The target is a DNA-binding protein from Bifidobacterium.

Target sequence: MATDMLPKYVRDISDRLDVLADTVRDVFDTIYVNEEEAMRFLGVGRDFFRRYYKPFCGLKQGNTMTYRKSELLARRERLRSELGGSRAVDSE

Starting nanobody, numbered sequentially along the chain: EVQLQASGGGLVQAGGSLRLSCAASRSIFNVKYPGWYRQAPGKQRELVASITKYGNIYYPDSVKGRFAISRDNAENTVYLQMNSLKPEDTAVYYCNTFKGGGRDFWGQGTQVTVSS

In silico complex, binder last:
């Protein structure tokens, strides 16, 4: 749907609904409690995770790093776009 | 559809500062990876800053400590503060918003030129 053809107030409501939907998804998001679980979910090795995921993702909580599933998936999508989409994450 | 307007570029002496702005036509509150990229003539486009909606910030070593990204959701704007500029920072700077699911939007570039 081309929302830019709608009146401004409808576009504003649509934007707020998008934000609400994302907020609800965040509440139900899976949180991996360490990099090992995040790596297992992604199907990638430690060196690949530390090079291409860890600097871009993760929330520091005290002395530990946790990883949201939604952020890992967004990073994976971005990474595939940046690398031309030909590298299979699970080829190993 | 999100339209992005990048501004704030220009000519500056080495050691100087510039602040780039990227105004979005739609809410950026749910944008997962707002970021700034740059491309010098004959080079590949490279990421220079990104910020997640949870506040995780990334800089490559080439700009770390000199550049600062921020976002203002109320103004639908992402900023890049560039300090201690060097001639090698000369490039066209592009802002980008990534919402996922194929919703990857790029602004028009703004030229930054750093003279020695």
């Amino acid at each position: 749907m081309a929302t830019d053809m709608l009146p401004k107030y409808v576009r504003d409501i649509s934007d707020r609904l998008d934000v609400l939907a994302d907020t609800v998804r965040d509440v139900f998001d899976t949180i991996y409690v360490n990099e090992e679980e995040a790596m297992r979910f992604l199907g990638v090795g430690r060196d690949f995770f530390r090079r291409y995921y860890k600097p871009f993702c993760g929330l520091k909580q005290g002395n530990t790093m946790t990883y949201r599933k939604s952020e890992l998936l967004a990073r994976r999508e971005r990474l595939r776009s940046e690398l031309g989409g030909s590298r299979a994450v699970d080829s190993e | 559809e999100v339209q992005l307007q990048a501004s704030g570029g220009g000519l500056v002496q080495a050691g100087g500062s510039l602040r780039l702005s990227c105004a979005a036509s739609r809410s950026i509150f749910n944008v997962k990876y707002p970021g700034w990229y740059r491309q010098a003539p004959g080079k590949q486009r490279e990421l220079v800053a990104s910020i997640t909606k949870y506040g995780n910030i990334y800089y490559p070593d080439s700009v770390k400590g000199r550049f600062a990204i921020s976002r203002d959701n109320a103004e639908n704007t992402v900023y890049l503060q560039m300090n201690s500029l060097k001639p090698e920072d000369t490039a066209v700077y592009y802002c980008n918003t990534f919402k996922g699911g194929g919703r990857d939007f790029w602004g028009q570039g703004t030229q930054v030129t750093v003279s020695s």

All structures here are computed rather than measured, and each mutation's effect is inferred from the score a structure prediction gives the interface.

## Variant 1: F98W

Does the binder gain from a larger CDR3 ring, F98W?

Prediction: The variant is inferior by the score. F98 rests against target A74, E77 and R78. With tryptophan, no reliable pose emerges, so contacts cannot explain the drop. The starting design remains the template, the best sequence so far.

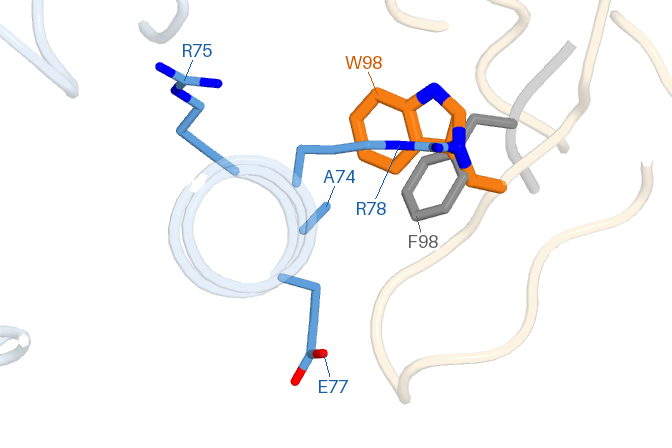
F98W beside target A74, R75, E77 and R78, with the old side chain gray, the new one orange and target residues blue. Here and below, any dashes link polar atoms that lie close in one sampled model; some don't hold up in repeat predictions, and the text doesn't count them.

## Variant 2: N30S

What does shortening a CDR1 side chain with N30S do?

Prediction: The score is essentially unchanged. N30 touches target V19 and D22, while serine finds no stable partner. Neighboring binder residues I28 and F29 gain contacts, perhaps offsetting losses that include the salt bridge from binder D104 to target R78. The template stays.

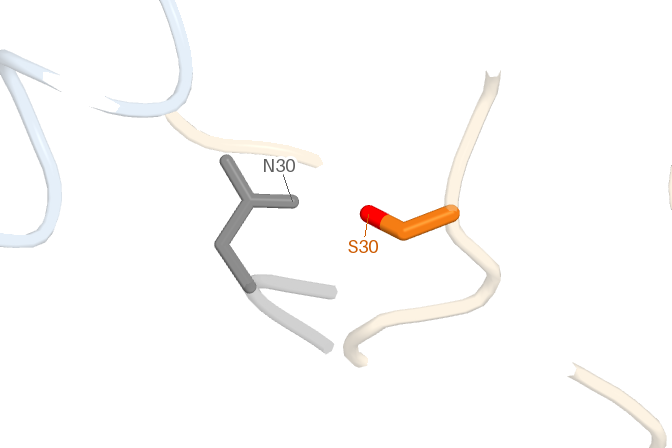
N30S, with the old binder overlaid on the new pose and no target residue near enough to draw.

## Variant 3: F29L, P34A, K53R

How do F29L and P34A in CDR1 fare with K53R in CDR2?

Prediction: By the score, this variant is superior. Leucine keeps the hydrophobic contact with target V19, arginine keeps the salt bridge to target D26, and position 34 still has no steady partner. Binder N30 gains a hydrogen bond to target D18. No single mutation can be credited, and all three enter the template.

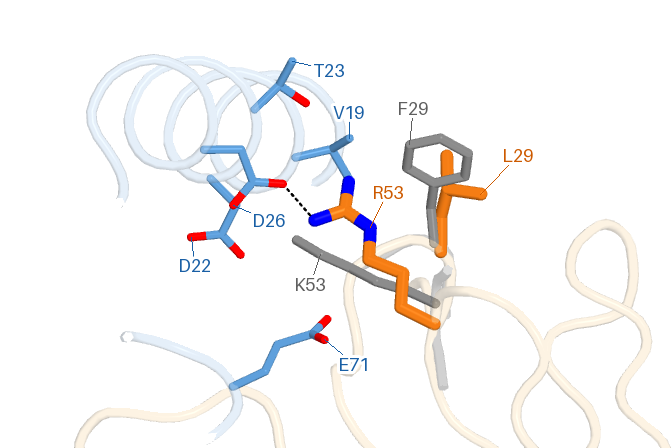
K53R and F29L with target V19, D22, T23, D26 and E71.

## Variant 4: F98W

What happens when F98W is made on this template?

Prediction: The variant scores as superior and becomes the template. Here F98 reaches target A74 and E77, and tryptophan extends to R78 as well. Its broad ring plausibly covers more of this helix. Given the earlier result, the benefit evidently depends on the surrounding sequence.

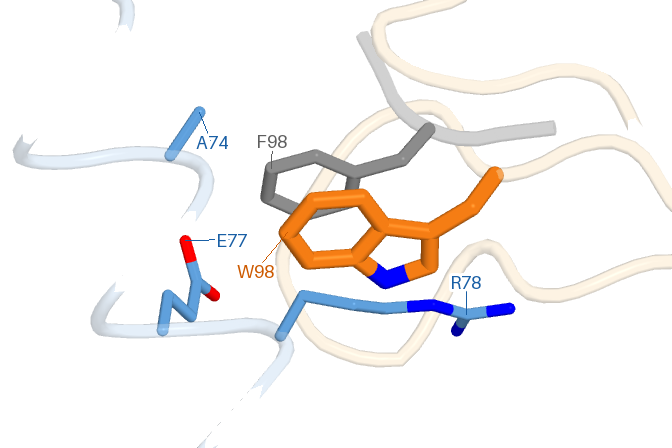
F98W with target A74, E77 and R78.

## Variant 5: N30I

Does the branched, hydrophobic side chain of N30I suit CDR1?

Prediction: It proves inferior by the score and is dropped. Isoleucine keeps asparagine's contact with target D18 and adds V19. The contacts do not explain the decline, but they show that touching more is no guarantee of improvement.

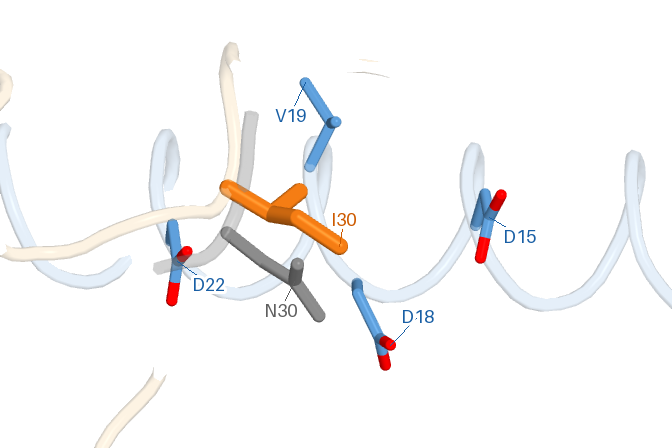
N30I with target D15, D18, V19 and D22.

## Variant 6: S27T, R53E, G100A

What follows from S27T, R53E and G100A, one in each binding loop?

Prediction: The variant is far inferior by the score and is discarded. It has no dependable pose. In the template, S27 hydrogen-bonds through its backbone to target D15, G100 grazes target E77, and R53 forms salt bridges with target D22 and D26. Glutamate facing those acids is a likely source of repulsion, though it is not tested alone.

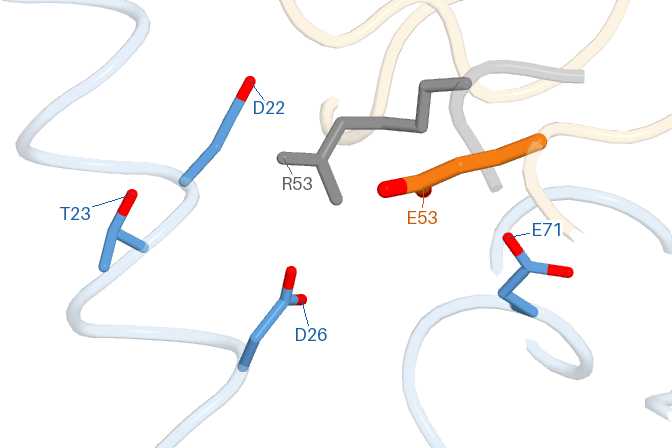
R53E with target D22, T23, D26 and E71.

## Variant 7: K32R, Y54H, N56G

How does the binder respond to K32R in CDR1 with Y54H and N56G in CDR2?

Prediction: The score marks it as inferior, so the template holds. The pose shifts. Histidine keeps tyrosine's partners and adds hydrogen bonds to target E71, but glycine loses asparagine's bonds to target G58 and E71. R32 presses on target A74 while approaching the like-charged R25. The lost bonds or the repulsion could be responsible.

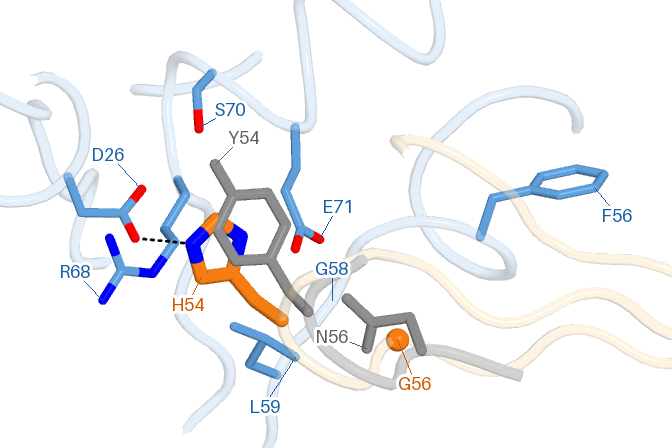
Y54H and N56G with target D26, F56, G58, L59, R68 and E71.

## Variant 8: L29M, Y54R, D104T

What about L29M, Y54R and D104T, which span all three loops?

Prediction: This combination is far inferior by the score and is set aside. Methionine still meets target V19. R54 forms salt bridges with target D26 and E71 but lies near the positive R68. T104 trades a salt bridge with target R78 for a hydrogen bond. Either charge change may contribute.

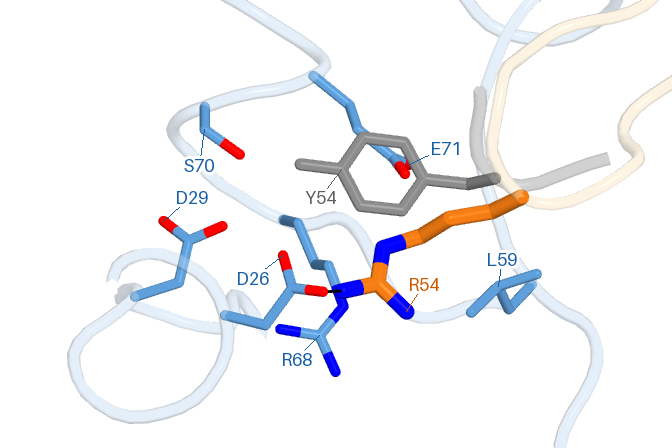
Y54R with target D26, L59, R68 and E71.

## Variant 9: S27D

Can CDR1 accommodate a negative charge through S27D?

Prediction: The result is inferior by the score, leaving the template in place. Serine sits against target D15 and bonds to it through the backbone. Aspartate loses both interactions and only brushes target V19, as might be expected of one acid avoiding another.

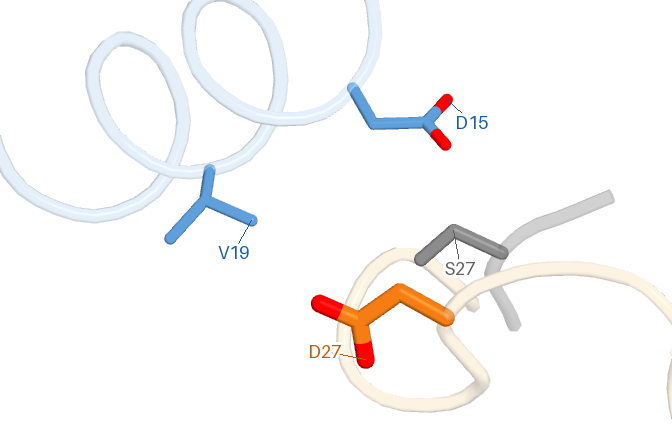
S27D with target D15 and V19.

## Variant 10: W98Y

How does tyrosine compare with tryptophan in CDR3, as W98Y?

Prediction: Tyrosine is inferior by the score, so W98 stays. The smaller ring retains target A74 and E77 but loses R78, and several CDR2 contacts disappear. Tryptophan's width may be what lets it span all three.

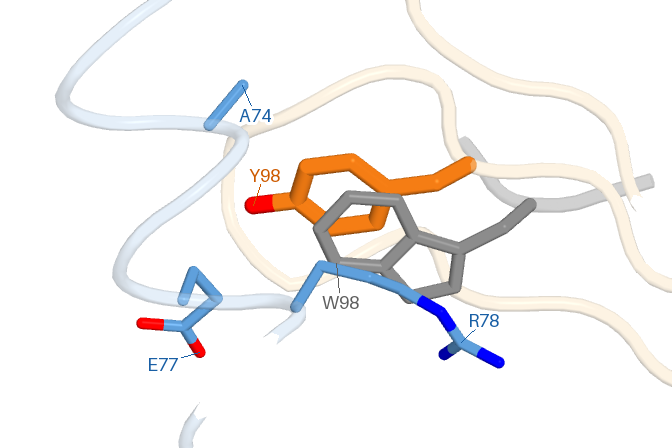
W98Y with target A74, E77 and R78.

## Variant 11: Y33R

What if a CDR1 ring gives way to a positive charge, Y33R?

Prediction: The variant comes out far inferior by the score and is not kept. Tyrosine lies against target R75 and R78, a good setting for an uncharged aromatic ring. Arginine touches target F56 but brings its charge close to both arginines, which probably repel it.

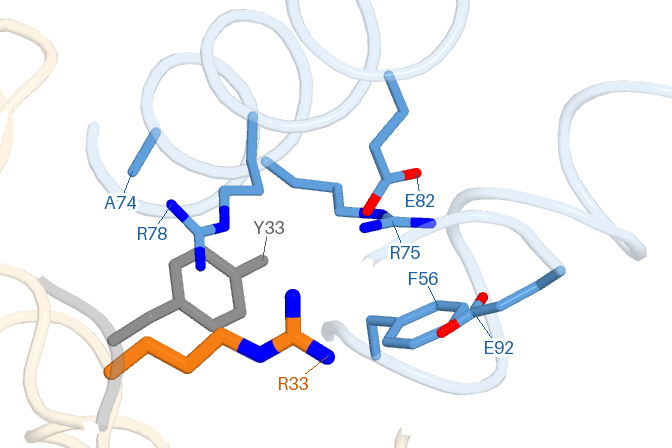
Y33R with target F56, R75, R78 and E82.

## Variant 12: N30L, T52D, Y58F

How does N30L in CDR1 combine with T52D and Y58F in CDR2?

Prediction: The score is about level, and the template stands. Leucine extends from target D18 to V19 and D22, while aspartate loses threonine's hydrogen bond to target E71. Phenylalanine preserves the packing on target P55 and F56, suggesting that the ring provides that contact. Gains and losses may cancel.

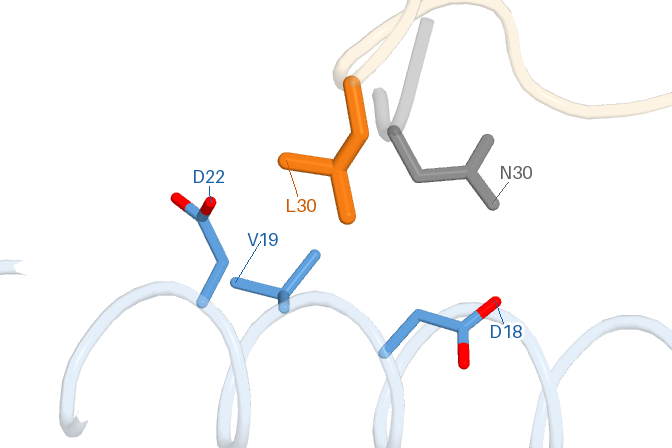
N30L with target D18, V19 and D22.

## Variant 13: N30S, Y54L, N56P

What comes of N30S in CDR1 alongside Y54L and N56P in CDR2?

Prediction: The variant is superior by the score, and all three mutations carry forward. S30 keeps the contact with target D18, which also gains a salt bridge from binder K99. Positions 54 and 56 give up their hydrogen bonds. Leucine instead nestles against target L59 and E71, and proline against C57 and L59. Hydrophobic packing around L59 is a plausible benefit, though no mutation is isolated here.

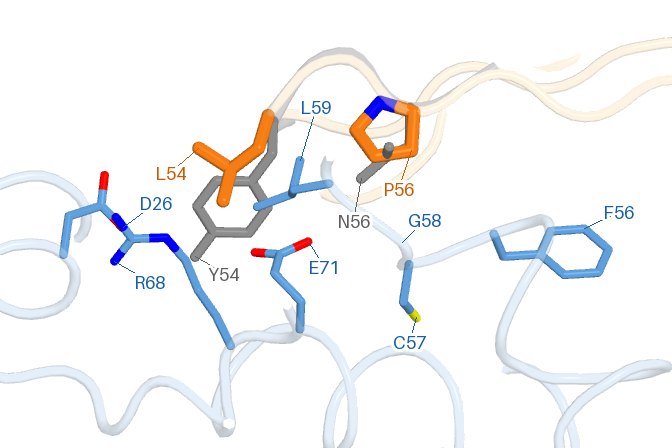
Y54L and N56P with target D26, C57, G58, L59, R68 and E71.

## Variant 14: S27R

Does a positive charge, S27R, suit the position facing target D15?

Prediction: By the score it is far inferior, and serine stays. Arginine keeps the D15 contact and forms a salt bridge with target D12, but also approaches target R16. Repulsion may outweigh the new pairing. With aspartate also scoring poorly, this position seems to prefer a small, neutral residue.

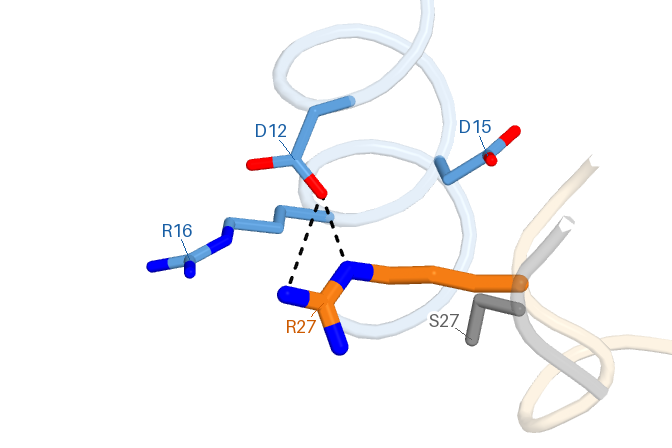
S27R with target D12, D15 and R16.

## Variant 15: L29V, L54V, P56V

How do three valines fare, L29V, L54V and P56V?

Prediction: They are comparable by the score and are not adopted. V29 loses target V19 and V54 loses target L59, while V56 keeps proline's contacts with target C57 and L59. New hydrogen bonds, from binder S30 to target D22 and binder T52 to target E71, may compensate.

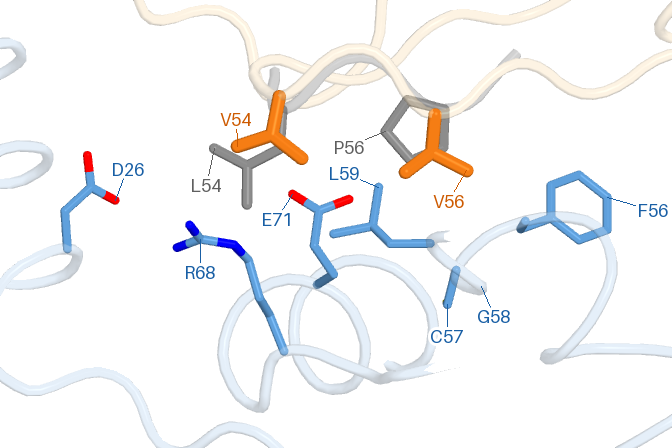
P56V and L54V with target C57, L59, R68 and E71.

## Variant 16: I57L

Does moving a side-chain branch in CDR2 with I57L matter?

Prediction: The score hardly moves, so I57 remains. Both residues only skim target P55, which probably leaves their shape little influence. Binder T52 and P56 gain contacts with target F56, with no clear benefit.

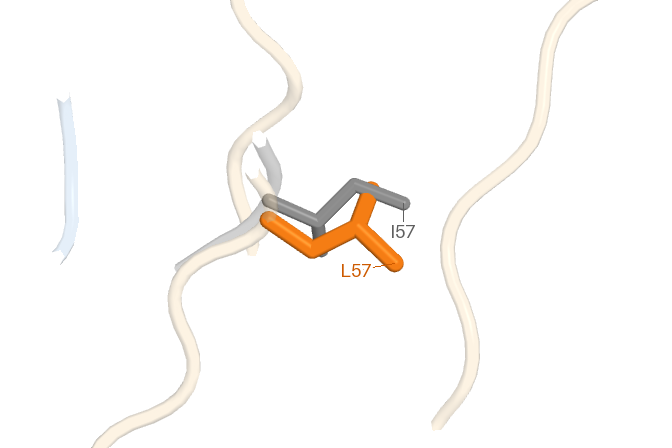
I57L, with no target residue close enough to appear.

## Variant 17: T52S

What does removing a methyl group from CDR2 with T52S do?

Prediction: Serine is superior by the score and joins the template. Threonine makes only glancing contact with target F56 and E71. Serine hydrogen-bonds to the F56 backbone, and binder S50 and P56 now pack against that residue. Similar contacts arose with I57L without a gain, so they may be only part of the explanation.

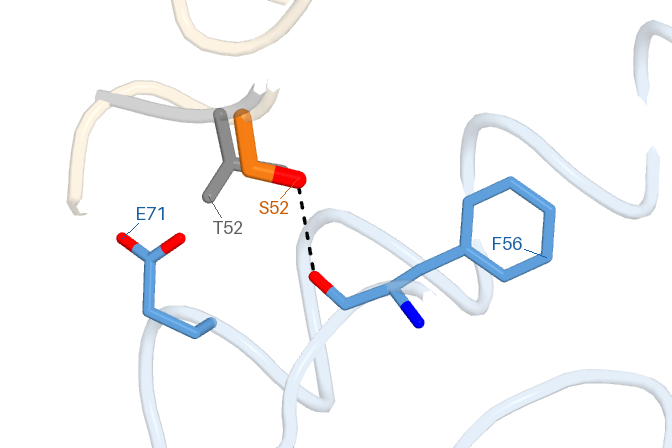
T52S with target F56 and E71.

## Variant 18: W98Y

How does W98Y fare alongside the altered CDR2?

Prediction: It is again inferior by the score, and W98 is retained. Tyrosine hydrogen-bonds to target E77 and touches R78 but loses A74. Binder R103 also loses its salt bridge to target D18. On both templates, tyrosine covers only part of tryptophan's patch.

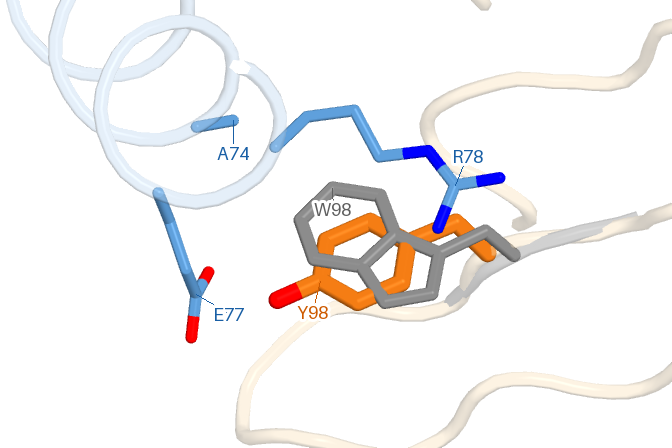
W98Y with target A74, E77 and R78.

## What the predictions favor

The best design is variant 17, far superior to the start by the score and with a confidently predicted interface. It carries F29L, N30S, P34A, T52S, K53R, Y54L, N56P and F98W.

Final sequence: EVQLQASGGGLVQAGGSLRLSCAASRSILSVKYAGWYRQAPGKQRELVASISRLGPIYYPDSVKGRFAISRDNAENTVYLQMNSLKPEDTAVYYCNTWKGGGRDFWGQGTQVTVSS

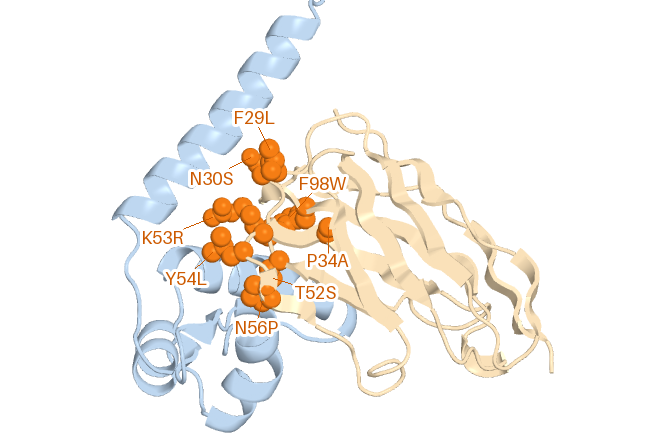
The final complex, with the target pale blue, the binder pale orange and the side chains that differ from the start as orange spheres.

The predictions favor matching charge along the target's acidic helix. Binder R26 pairs with target D15, K99 and R103 with D18, and R53 with D22 and D26, as well as E71 on another helix. Nearby, small neutral serines suit binder positions 27 and 30, and L29 covers target V19.

The target's stretch from P55 to L59 appears to welcome hydrophobic partners, supplied by binder L54, P56 and a ring at 58, with S52 bonding to the target backbone.

Around target R78, the predictions favor aromatic rings and polar partners. Binder W98 spans target A74, E77 and R78, provided the surrounding sequence suits it. Binder Y33 lies against R75 and R78, while Y37 and N96 hydrogen-bond to R78 and D104 balances its charge.

They disfavor either charge at binder position 27, isoleucine at 30, arginine at 33, tyrosine at 98 and, less certainly, an acid at 53 or arginine at 54. Every variant that brings a new arginine close to one of the target's own scores lower, even when it gains a salt bridge.